Engineer: The target is a bacterial RidA family protein: MINRISTPFSYSSAVVAGDSVFLGLHRGFGQSFTEQIHNTFSHLKETLNQLDIPLGNVVKVNVYLKHIKDLPEMEQVFFEYFEKDKFPARMTSTTDFFDSDCLLMIDGIAYKGLN

The starting binder is a nanobody, numbered sequentially: QVQLVESGGGLVQPGGSLRLSCAASGFKDVFSGNSTSGWFRQAPGQGLEAVAAISGSGGSTYYADSVKGRFTISRDNSKNTLYLQMNSLRAEDTAVYYCAASAIPGSINAKYWAYWGQGTLVTVSS

Structure prediction before any mutation:
Amino acid sequence: MINRISTPFSYSSAVVAGDSVFLGLHRGFGQSFTEQIHNTFSHLKETLNQLDIPLGNVVKVNVYLKHIKDLPEMEQVFFEYFEKDKFPARMTSTTDFFDSDCLLMIDGIAYKGLN
Amino acid sequence: QVQLVESGGGLVQPGGSLRLSCAASGFKDVFSGNSTSGWFRQAPGQGLEAVAAISGSGGSTYYADSVKGRFTISRDNSKNTLYLQMNSLRAEDTAVYYCAASAIPGSINAKYWAYWGQGTLVTVSS
Repeated sequence: MINRISTPFSYSSAVVAGDSVFLGLHRGFGQSFTEQIHNTFSHLKETLNQLDIPLGNVVKVNVYLKHIKDLPEMEQVFFEYFEKDKFPARMTSTTDFFDSDCLLMIDGIAYKGLN
Repeated sequence: QVQLVESGGGLVQPGGSLRLSCAASGFKDVFSGNSTSGWFRQAPGQGLEAVAAISGSGGSTYYADSVKGRFTISRDNSKNTLYLQMNSLRAEDTAVYYCAASAIPGSINAKYWAYWGQGTLVTVSS
């Protein structure tokens, strides 16, 4: 059985397939990178909370940055949201966004199963 | 069909307060669930400016720098109504205020908002 958290757009916020959760586009409000990254994590938590999954069950993330200069701050913010020794696998890249105000997006994979 | 209807606009003196309401009608609750909603404004001769936005869960909000600390967005899902409390109003807050809904998460760009009200005029003047 495949379950989805829908959006009004042509993608799902999450797709649950067995014990795996495939997370779609997540971004947050803000005029600065700082506001956007913290609100992106809030958006991720909102999605995961609908599935009763803690942020710590995220096993893989992709971070998409508009500007490489924001990478040091992105790195520091990750220490705020994940426990030492429990960071998800991560790739970070830069890209242009269709919405010129967007400074980052995050997607990833979570696991529902118990460790 | 979704309709958004704003109310609560009018003439107010500088330093005053107004509360805008946006009632949604149609076959579906547009402010509940996984939908983002908010307020935009357009001053005479200006483009649309995002004023405030709120996520579908209500856990995440946005405010333009020009209104932070003075305006508060809120939502009552049981009444399918979006609110904007505007305090300490200034002459530069004079604009037509639009309620909007069904935006891409985190977007404050009007281009990506699906549903719009017809607007309510707020005039801040002596």

Where does it sit?

Analyst: Its three CDR loops meet the target's loops around F9, F29 and F98, and a helix bearing H43 and E46. All structures and binding effects here are computed, not measured.

Engineer: The first trial is G59R, in CDR2. How does affinity compare?

Analyst: Predicted affinity is roughly unchanged. Glycine only grazes target E46, and arginine merely brushes it and S42, forming no salt bridge. Glycine stays.

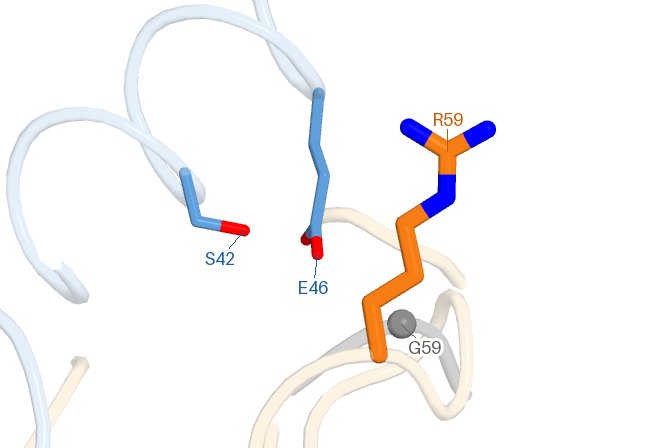
G59R near target S42 and E46, with the old side chain gray, the new one orange and target residues blue. These views use one predicted model apiece and draw its polar contacts as dashes; the discussion ignores those that don't recur across predictions.

Engineer: Does G106W, in CDR3, loosen the grip?

Analyst: Yes, the predicted grip loosens. Glycine's backbone hydrogen-bonds to target R27, while the variant cannot be placed reliably. Tryptophan may not fit there, and is dropped.

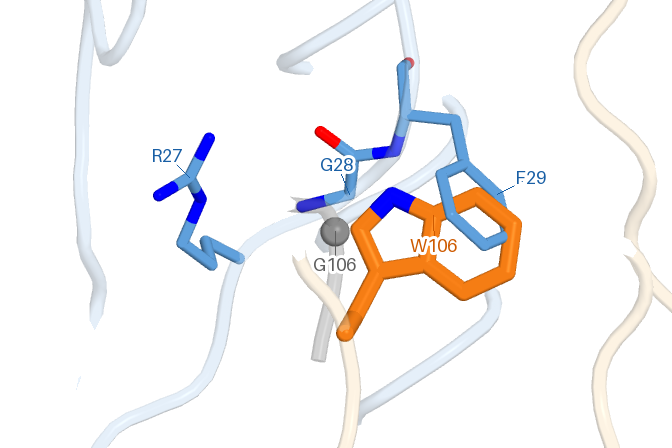
G106W laid onto the earlier pose, with target R27, G28 and F29.

Engineer: Is A53D in CDR2, with I104L in CDR3, an upgrade?

Analyst: No, a predicted downgrade. Binder A53 rests against target F29 and I104 against target F9, but the variant's placement is uncertain. A charge beside an aromatic ring may be costly, though either mutation could be responsible. Neither is kept.

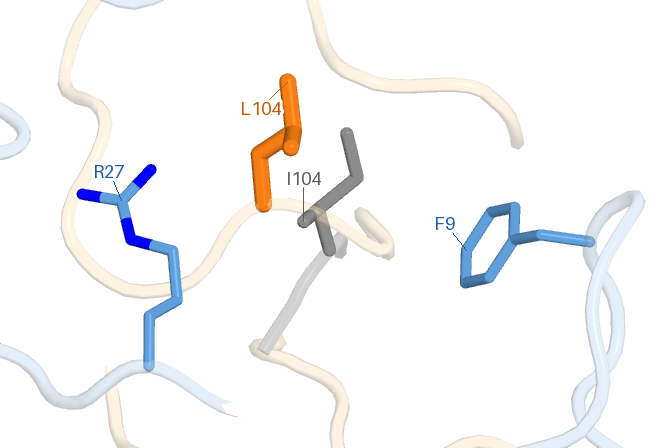
I104L with target F9 and R27.

Engineer: Would N109I, in CDR3, disrupt binding?

Analyst: No, modelled binding looks undisturbed. Isoleucine packs against target D99, which asparagine only skims, but binder Y112 loses its packing there, and other contacts come and go. Asparagine stays.

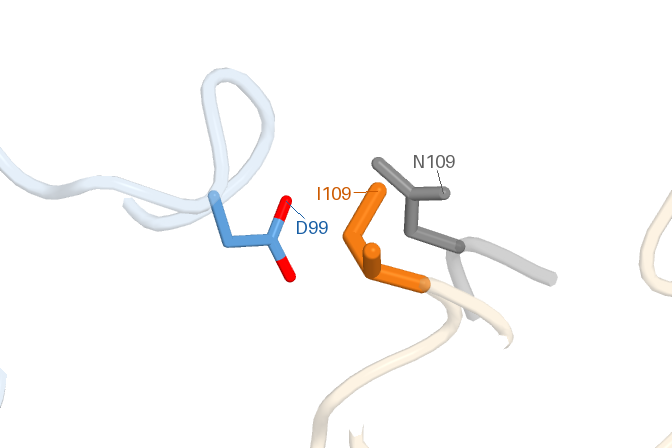
N109I with target D99.

Engineer: Before I order N34I, in CDR1, does it hurt binding?

Analyst: No, it is predicted to be essentially neutral. It trades a hydrogen bond to target Q50 for packing against target Y11, S13, L25, H26 and H43, while binder P105 loses its backbone bond to target R27. These changes may cancel, and the mutation is set aside.

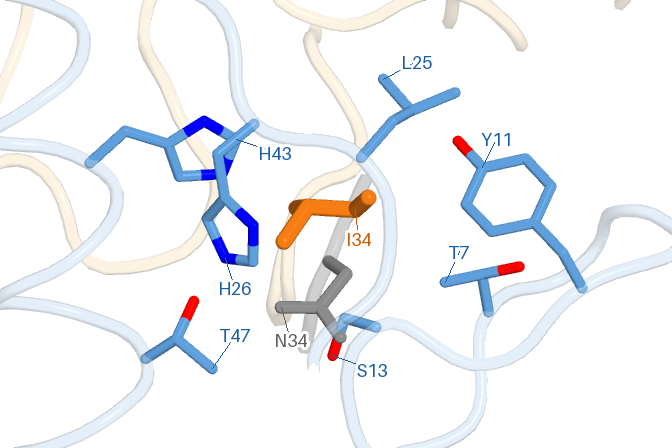
N34I with target Y11, S13, L25, H26 and H43, the old binder laid onto the new pose.

Engineer: Imagine changing only A103G, in CDR3. How does affinity compare?

Analyst: Expected affinity is comparable. Both residues make only glancing contact with target F9, so the methyl group seems to add little here. Alanine stays.

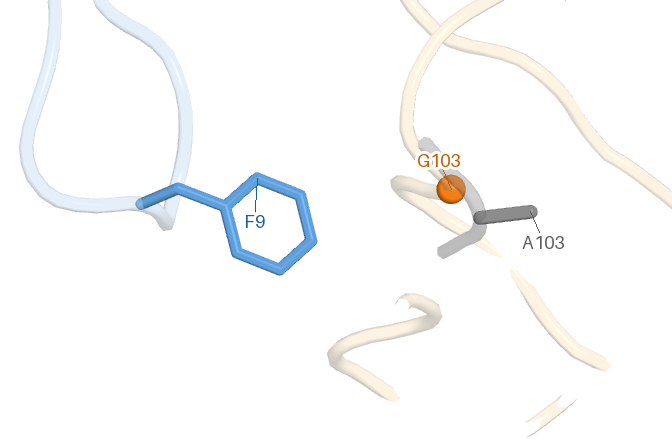
A103G with target F9.

Engineer: Would an N34L variant lose grip?

Analyst: No, its computed grip stays the same. Leucine lies against target S13, H26 and H43, but sacrifices the same two hydrogen bonds as isoleucine. The starting sequence remains the best design so far.

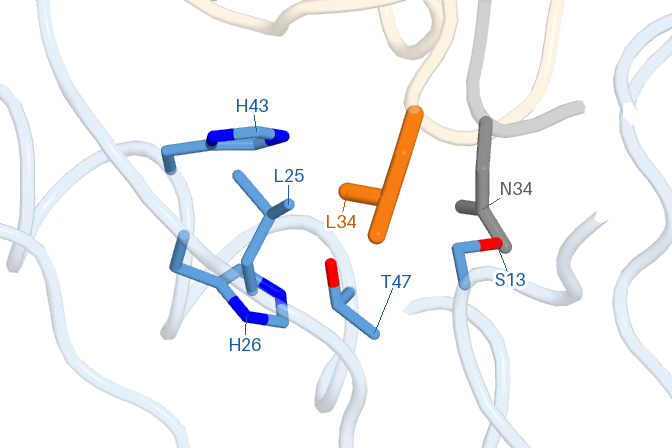
N34L with target S13, H26 and H43, the old binder laid onto the new pose.

Engineer: Suppose we swap in N109R. Is that an upgrade?

Analyst: Yes, a predicted upgrade, and it is carried forward. Where asparagine grazes target D99, arginine packs against target D101 and forms a salt bridge with it. Since isoleucine makes no difference, charge and reach probably suit this acidic loop. Binder N34 also shifts its hydrogen bonding from target Q50 to Y11, S13 and L25.

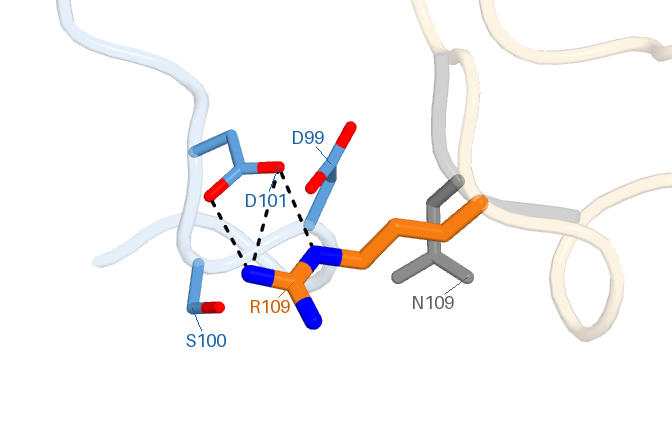
N109R with target D99, S100 and D101.

Engineer: Would adding A114D, in CDR3, disrupt binding?

Analyst: No, it greatly enhances predicted binding and is kept. Aspartate packs against target F9, which alanine hardly reaches, while binder N34 loses its bond to target Y11. These contacts don't explain so large a gain.

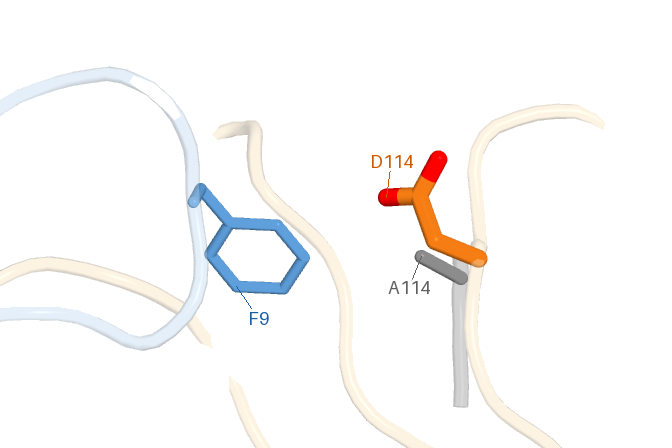
A114D with target F9.

Engineer: Before G106R goes on the order sheet, does it hurt?

Analyst: Yes, modelled binding suffers badly. Arginine hydrogen-bonds to target H43 and forms a salt bridge with target E46, but in a different pose, without glycine's backbone bond to target R27. As with tryptophan, the original fit may leave no room for a side chain. Glycine stays.

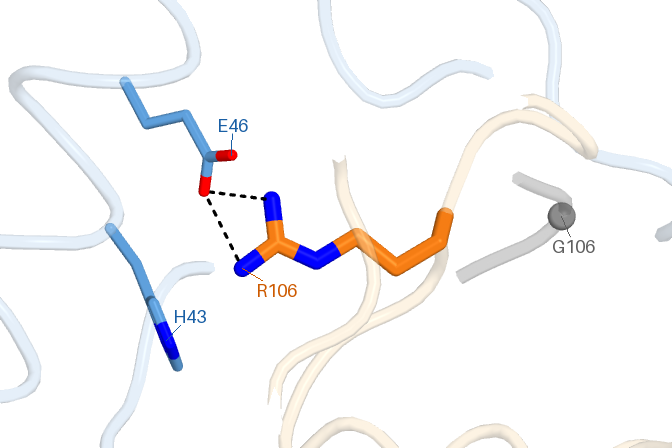
G106R with target H43 and E46, the old binder laid onto the new pose.

Engineer: With S32K in CDR1 and S57F in CDR2, how does affinity compare with the best design so far?

Analyst: Predicted affinity is higher, and both are kept. Binder S57 rests against target Q50 at this stage, whereas phenylalanine spans target I5, S13, E46, T47 and Q50. Binder position 32 just goes from brushing target S6 to brushing Q50. Binder G58 and S60 also gain hydrogen bonds to the target helix. The broad ring is a plausible cause, but this trial cannot separate the mutations.

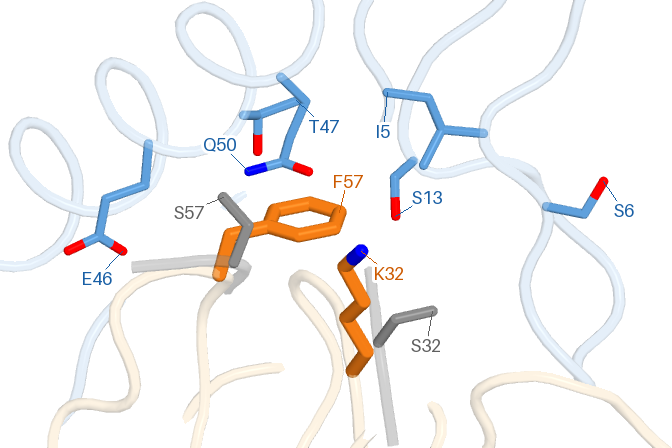
S57F and S32K with target I5, S6, S13, E46, T47 and Q50.

Engineer: Does S35L, in CDR1, cost any grip?

Analyst: Yes, the predicted grip loosens sharply. Leucine keeps serine's contact with target F9 and adds P8, but binder N34 loses its bond to target L25, and CDR2 loses some packing. The extra bulk may displace its neighbours, so serine stays.

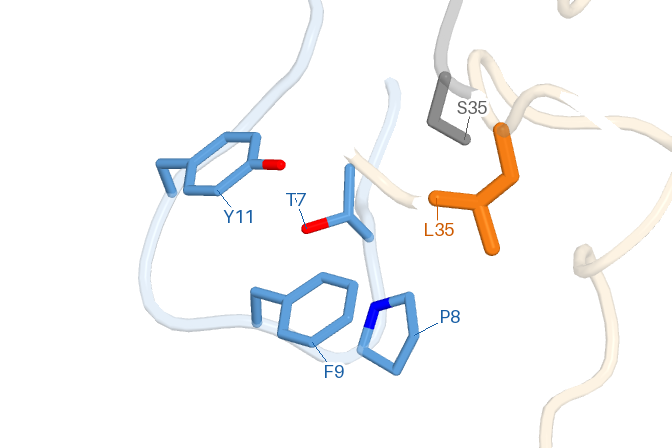
S35L with target T7, P8, F9 and Y11.

Engineer: Would G59S be an upgrade?

Analyst: No, a large predicted downgrade. Serine hydrogen-bonds to target E46, which glycine only skims, yet binder F27, S55 and F57 lose packing against target S6, F29 and S13, respectively. Since arginine is tolerated in the starting design, size alone is an unlikely cause; the new bonds may pull the loop out of position. Glycine stays.

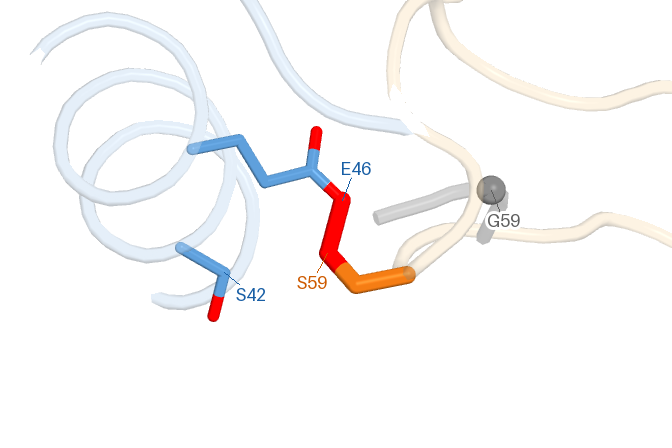
G59S with target S42 and E46.

Engineer: Would D29N, in CDR1, disrupt binding?

Analyst: No, computed binding looks undisturbed. Neither residue has a lasting contact with the target, which probably explains why removing the charge matters little. Aspartate stays.

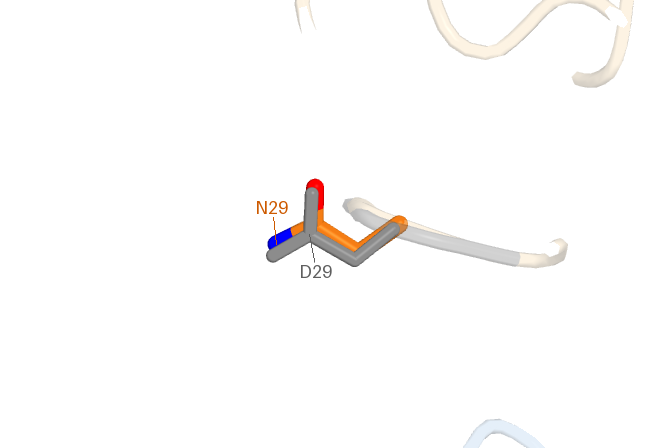
D29N, with no target residue close enough to draw.

Engineer: Before I order N34F with A103L, does that pair hurt?

Analyst: Yes, predicted binding suffers severely. In the best design so far, N34 hydrogen-bonds to target S13 and the L25 backbone, while A103 lies against target F9 and bonds through its backbone to target Y11. The variant has no dependable pose. Crowding from either mutation is plausible, and neither is kept.

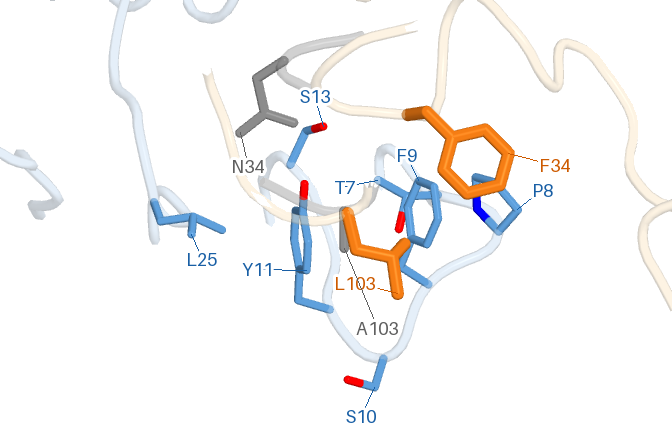
N34F and A103L laid onto the earlier pose, with target F9, Y11, S13 and L25.

Engineer: Imagine S35F together with G106V. How does affinity compare?

Analyst: Expected affinity is far lower, so both are dropped. Binder S35 meets target F9 and G106 bonds to target R27, but their replacements cannot be placed with confidence. Both positions fare poorly when enlarged separately, so either could be responsible.

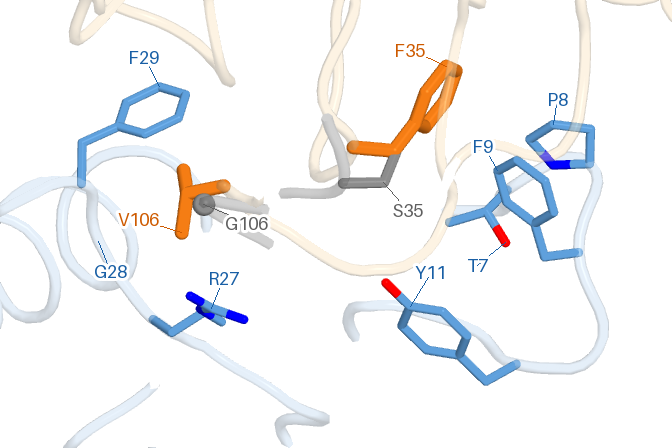
G106V and S35F with target P8, F9, R27 and F29.

Engineer: Which design is best overall?

Analyst: The one carrying S32K, S57F, N109R and A114D: QVQLVESGGGLVQPGGSLRLSCAASGFKDVFKGNSTSGWFRQAPGQGLEAVAAISGFGGSTYYADSVKGRFTISRDNSKNTLYLQMNSLRAEDTAVYYCAASAIPGSIRAKYWDYWGQGTLVTVSS

It is predicted to bind far better than the start, with a confidently modelled interface.

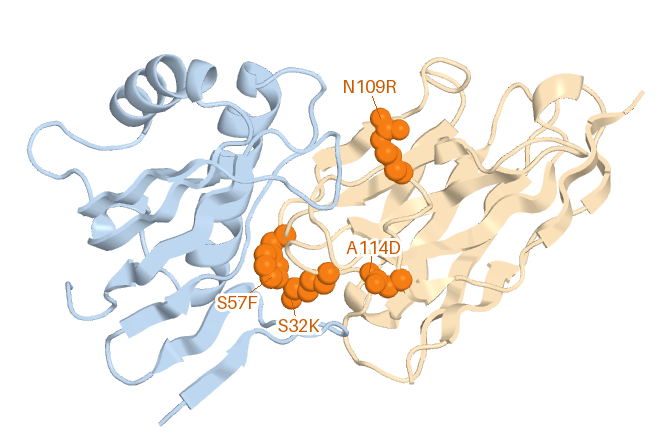
The whole final complex, with the target pale blue, the binder pale orange and the mutated side chains as orange spheres.

Engineer: So what does this target want from a binder?

Analyst: The predictions favor a long, positive side chain at binder position 109, reaching target D101, and aspartate at 114, beside target F9. They also favor an aromatic ring at 57 against the target helix, though it appears only alongside binder K32.

Around these, binder T36, A53 and Y62 enclose target F29, hydrophobic I104 and aromatic Y112 cover target F98, and the backbone of P105 and G106 holds target R27. Polar N34 supplies further hydrogen bonds from the binder, and aliphatic replacements bring no predicted gain.

The predictions also favor keeping the binder small at G106 and S35, and avoiding G59S and the pairs A53D with I104L and N34F with A103L. New contacts seem to be worth little when they unsettle those already there.